# Minibinder substitutions against a DUF4180 domain-containing protein

The binder covered a largely helical face of its target, a DUF4180 domain-containing protein. Leucine, valine, alanine and phenylalanine formed a nonpolar patch there, accompanied by glutamines, acidic side chains and loops bearing arginine. The 88-residue minibinder met this surface mainly through helix 1, with further contacts from helix 3.

Target sequence: MPDVVRTRHGATVLMCAEDGPPITDEQSAVDLIGTLWGQDVRWLVLPVARLSEDFLVLRTRVAGAVVQKFQQYGFAVAVVGDITEQVAASTALRDFVYESNRGRQLWFVADEAELDARLSAAA

Starting binder sequence: SMTADELYSALSQYYFDNIFLYYGIKELQDLGLGSKAEIAEKKRMYYYAKRQAGYFARRLLAHPDITPDQRERADNMRRFMNRANVDN

Structure prediction before any mutation:
């Protein structure tokens, strides 16, 4: 499945496919950004399956490196998928997700319905 | 001079660096991982990001063109950084 640009609730978003190249580091983030040349995308919607397991392990700094690269190019990020097990295993991740979801740069949502609710509220 | 949008972008970048480092250090400490030197270096980076975020937040909050949304976001970021300290 290809990655697809959509307009959802007045925001231009890239809906990333689960089976695309993994986003595991700064270089893979740059590679994704490169595919968006000339497009007015604001949000990158990344399924959890597209990310390494280390992304959700905060001490590895994988998430920090990836998200900050996207942020440097003006992209906000929404991670879509079930992270219940990871959050249950790490108080640090649970608290990070809570604080991150209070902003508009990095969201963790369970599904596209929650994504749409947040995009609508942010519009 | 920087616009309100440029100040907000700078604030947001340092704020996220600060919170990634805060929770990453907390995770290392909770698990008993990381050498003293590794944790000290991460704390140095944490405090640098915190100082930079604080600087840009103050400039943004004083900027004549700040939007209500930018003010709300900057205030929330400042409140978090004021209550959270990696050494507590």

All structures and outcomes here were computed, and experiments might show different effects on binding. Each step made one or more substitutions in the template, meaning the best binder so far, and was judged against it.

Step 1. E27M, in helix 1, was predicted to destabilize the complex severely. The glutamate had formed a salt bridge with target R59 and hydrogen bonds to target S90 and the backbone of L58 and R59. Methionine lacks the charge and the oxygen atoms for that role, which probably explained the loss, although the variant could not be placed reliably on the target. The starting design remained the template.

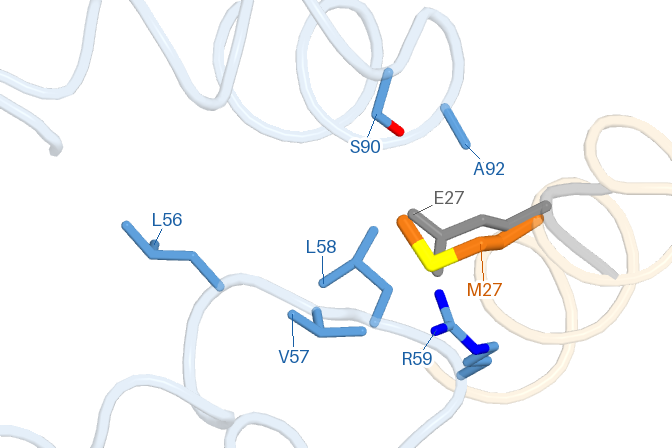
E27M is shown with target L58, R59, S90 and A92, with the old side chain in gray, the new one in orange and the target's residues in blue. These views use one predicted model apiece and draw its polar contacts as dashes; some don't hold up in repeat predictions, and the text doesn't count them.

Step 2. R73Q, in helix 3, outperformed the template by a wide margin in silico. The binder's arginine had rested against target R104, bringing positive charges together. Glutamine kept that contact and also reached target G103. Relief of repulsion by a neutral, polar side chain was the likely benefit, and this variant became the template.

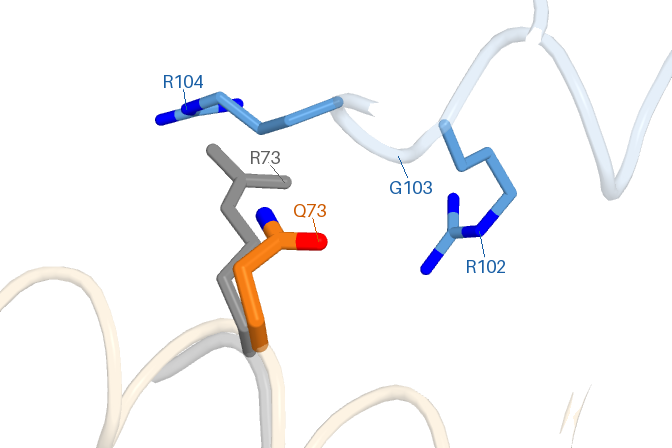
R73Q is shown beside target R102, G103 and R104.

Step 3. Y23F in helix 1 and D69E in helix 3 together left predicted stability essentially unchanged. Phenylalanine lay against target A92, D95, F96 and E99 just as tyrosine had, suggesting that the hydroxyl was dispensable. The longer acid at binder position 69 preserved the salt bridge to target R104 and added packing against it. Neither substitution was kept.

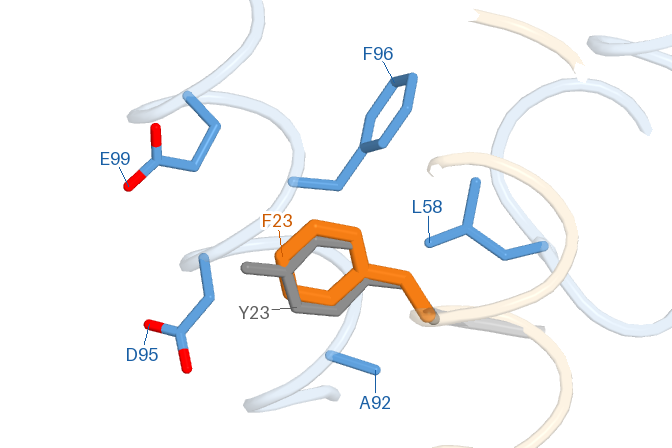
Y23F is shown among target A92, D95, F96 and E99.

Step 4. Y23F, paired with F80D in helix 3, underperformed badly in silico. The ring at binder position 23 retained target A92, D95 and F96 but lost E99. Binder F80 had also leaned on target E99, and aspartate replaced that contact with a nearby like charge. Because Y23F had been tolerated in step 3, F80D was the likelier cause, though it was not tested alone. The pair was dropped.

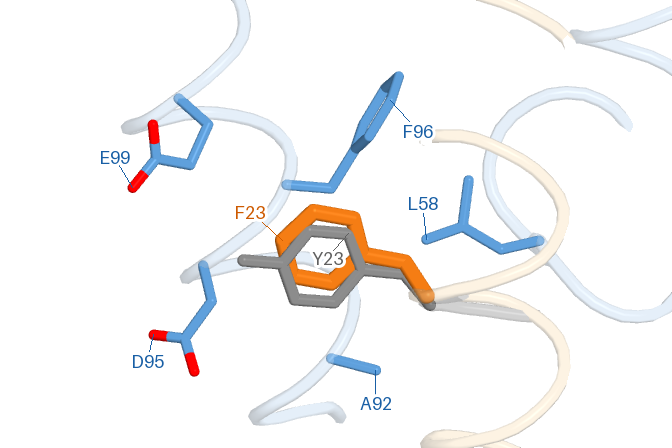
Y23F is shown with target L58, A92, D95, F96 and E99.

Step 5. M45E, in helix 2, made no appreciable difference in silico. Methionine had only grazed target R61, whereas glutamate formed a salt bridge with it. Charge pairs at the edge of an interface often gain little over their interactions with water, which may have been the case here. The template kept M45.

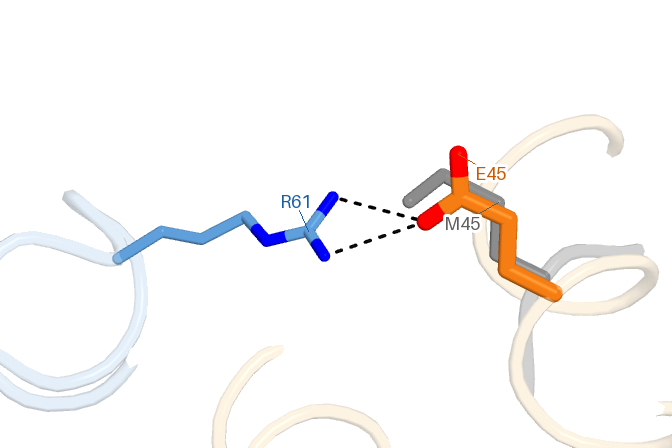
M45E is shown next to target R61.

Step 6. I19K, in helix 1, was predicted to destabilize the complex. Like isoleucine, lysine touched target F96, and it added a hydrogen bond to target S100. Elsewhere, binder S12 and Q13 gained contact with target Q71 and Q72, respectively, while binder L31 lost target R59. The cost of holding a charge beside a nonpolar ring may have outweighed the gains, and the lysine was not carried forward.

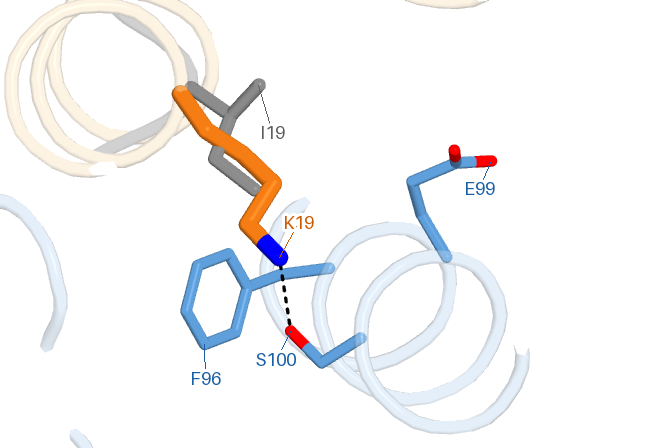
I19K is shown with target F96, E99 and S100.

Step 7. With Y23H and G24D, neighbors in helix 1, the binder greatly underperformed the template in silico. Histidine held on to target D95 and F96 and reached L58, but gave up A92 and E99. Aspartate pressed against target R59, which glycine had scarcely approached. Binder E27 also lost its hydrogen bonds to the backbone of target L58 and R59, and binder Q13 lost its packing with target Q71. The added side chain may have crowded the target loop, but its effect could not be separated from that of histidine. Both were discarded.

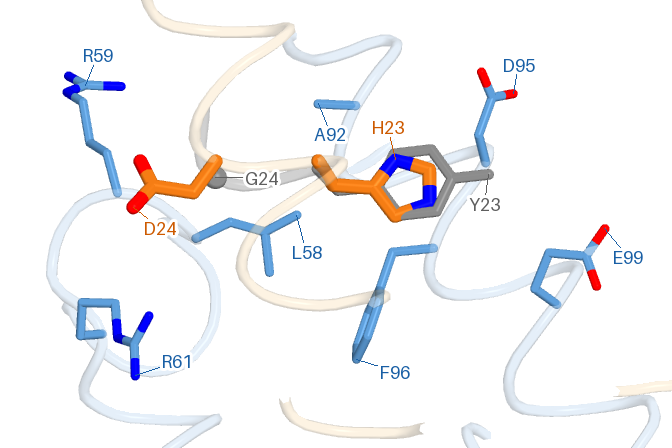
Y23H and G24D are shown with target L58, R59, A92, D95, F96 and E99.

Step 8. D17K and I19L, both in helix 1, were predicted to stabilize the complex. The long lysine side chain lay against target Q68, which aspartate had only brushed in the template. Leucine kept the contact with target F96 and extended it to E99. Binder S12 also gained target Q105, and binder F16 gained target S100. A closer fit along the helix seemed responsible, although neither substitution could be credited alone. Both joined R73Q in the new template.

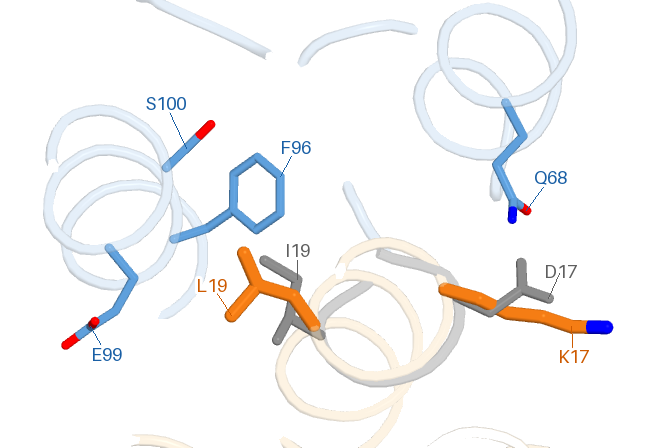
D17K and I19L are shown with target Q68, F96, E99 and S100.

Step 9. S12L and L19W, in helix 1, strongly destabilized the modelled complex. Binder position 12 lost a backbone hydrogen bond to target Q71 and its contact with target Q105. Tryptophan covered target F96 and E99 and spread to S100. Among other shifts, binder F16 left target S100 and L106 for Q71, and binder Q13 and F20 gained contacts with target Q68. The extra bulk plausibly disturbed the seating of the helix, but either substitution could have done so. The template was retained.

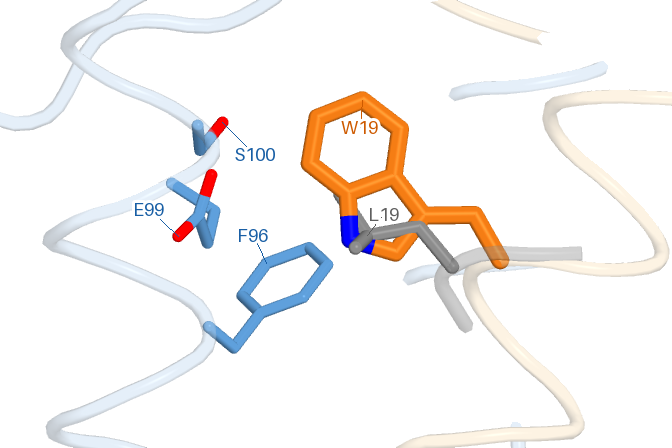
L19W is shown beside target F96, E99 and S100.

Step 10. Y23M underperformed in silico. Methionine touched target L58, D95 and F96 but missed A92 and E99, both of which tyrosine had reached. Binder S12 meanwhile exchanged its contact with target Q105 for a hydrogen bond to Q71. Nonpolar character alone appeared insufficient at position 23, perhaps because a flexible chain covers this surface less well than a broad ring. Tyrosine stayed.

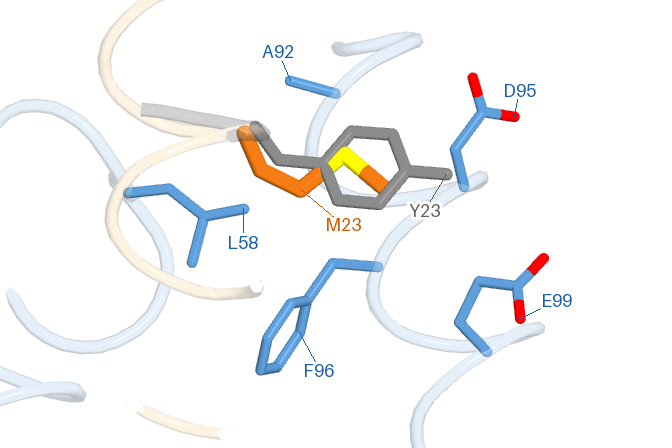
Y23M is shown among target L58, A92, D95, F96 and E99.

Step 11. R83F, in helix 3, was predicted to be roughly neutral. The salt bridge to target E99 disappeared, and phenylalanine found no lasting partner on the target. That bridge therefore seemed to contribute little, much like the one added in step 5. The substitution was not adopted.

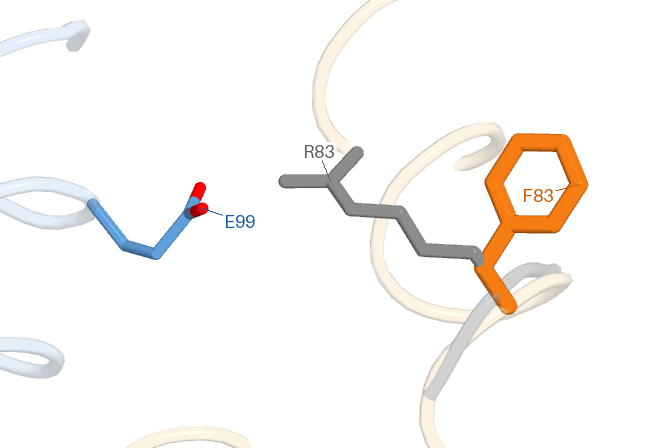
R83F is shown with target E99.

Step 12. Y8F in helix 1 and L33D in the following loop performed on a par with the template in silico. Phenylalanine settled against target Q105, where tyrosine had made only marginal contact, while aspartate largely gave up leucine's contact with target R59. Binder Q73 gained a hydrogen bond to the backbone of target R104, and contacts shifted around binder Q13 and F16. The effects may have cancelled, or each may have been small. Neither substitution was carried forward.

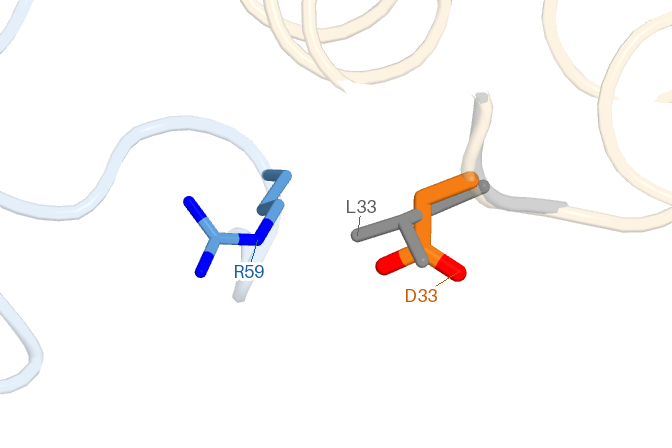
L33D is shown near target R59.

Step 13. Q13E and E27D, in helix 1, had little net effect on predicted stability. Binder position 13 loosened its contact with target Q71. The shorter acid at position 27 lost the hydrogen bonds to target L58 and S90 but kept both the salt bridge with R59 and the bond to its backbone. New hydrogen bonds linked binder S12 to target Q71 and binder Q73 to the backbone of target R102. Set beside step 1, this suggested that an acid facing R59 mattered more than its exact length. The template did not change.

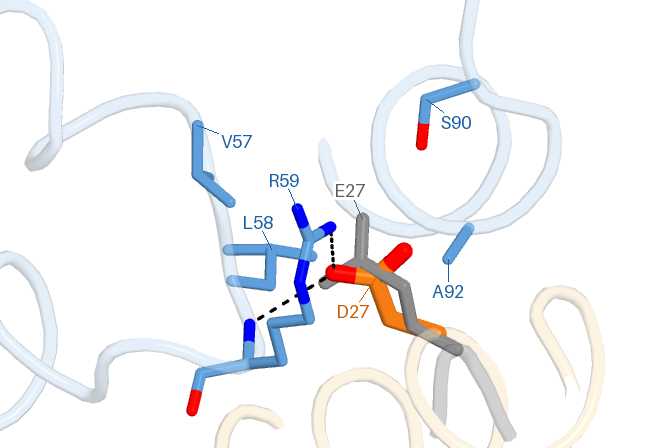
E27D is shown with target L58, R59, S90 and A92.

Step 14. For Y23N, the prediction was a destabilized complex. Of tyrosine's partners on the target, A92, D95, F96 and E99, asparagine retained only F96. A small polar side chain apparently left too much of the patch uncovered, in keeping with the result for methionine. It was not kept.

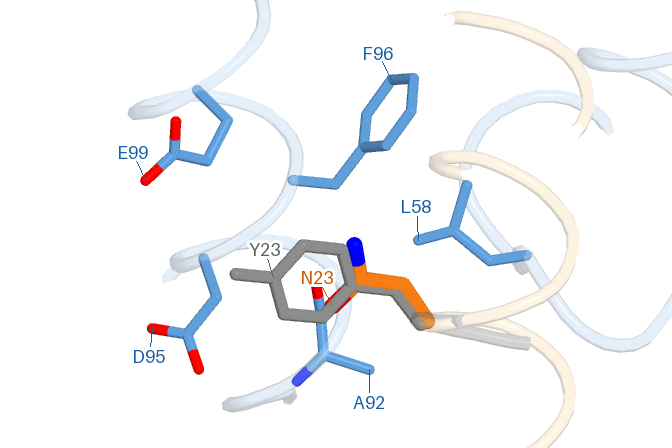
Y23N is shown beside target A92, D95, F96 and E99.

Step 15. Y23R, combined with E72Y in helix 3, underperformed heavily in silico. Binder Y23 had covered the patch around target F96, while binder E72 had made only glancing contact with target R104. The variant had no dependable placement, so its contacts could not explain the result. Loss of the aromatic ring was consistent with earlier steps, but a contribution from E72Y could not be excluded. Both were left out.

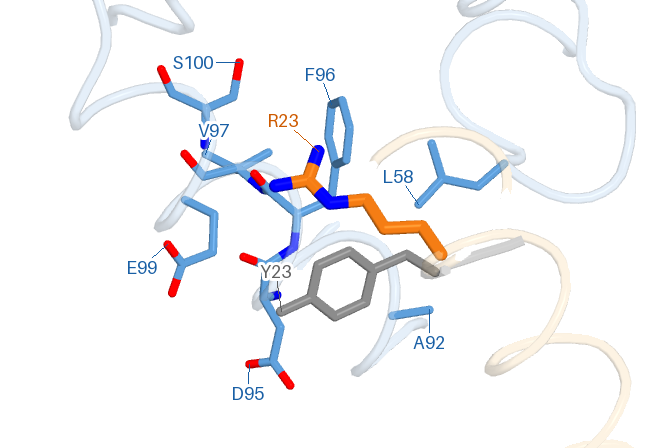
Y23R is shown with target A92, D95, F96 and E99, with the variant laid onto the earlier design's pose.

Step 16. D69E, on its own, roughly matched the template in silico. As in step 3, glutamate maintained aspartate's salt bridge with target R104 and added packing against that residue. Either acid seemed to suit the site, possibly because arginine is flexible enough to meet both. The template kept D69.

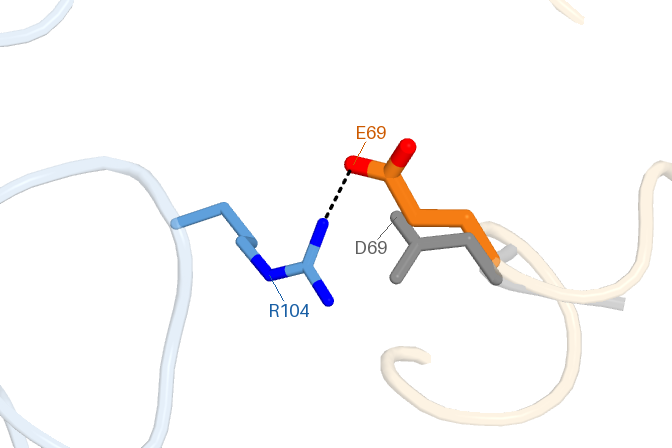
D69E is shown next to target R104.

The best design overall was the variant from step 8, which carried D17K, I19L and R73Q. It far outperformed the starting binder in silico, and its interface was predicted with confidence.

Final binder sequence: SMTADELYSALSQYYFKNLFLYYGIKELQDLGLGSKAEIAEKKRMYYYAKRQAGYFARRLLAHPDITPDQREQADNMRRFMNRANVDN

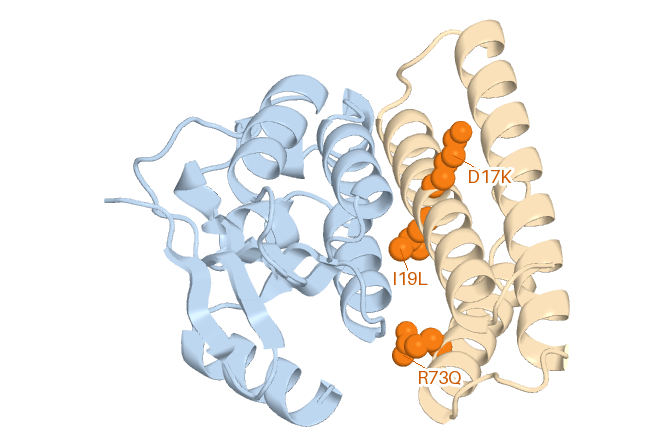
The whole final complex is shown with the target in pale blue, the binder in pale orange and the side chains changed by D17K, I19L and R73Q as orange spheres.

The predictions favored a binder whose first helix laid nonpolar side chains across the target. Binder F20 covered target L58, A63, G64, V67 and F96, and binder F16 met target S100, Q105 and L106, although neither position was varied. Position 23 did best with tyrosine or, in a paired substitution, phenylalanine. Leucine at 19 was favored together with lysine at 17, whose long side chain reached target Q68. Position 27 called for an acid able to engage both the charge and the backbone of target R59. On helix 3, the preferred arrangement was neutral glutamine at 73 and either acid at 69 facing target R104, with binder F80 retained against target E99.

The predictions disfavored arginine at binder position 73, methionine at 27, lysine at 19, and methionine or asparagine at 23. Paired substitutions gave less direct warnings against aspartate at 24 or 80, histidine or arginine at 23, and added bulk at 12 and 19. Adding a salt bridge at position 45 or removing one at 83 made little difference to the modelled complex.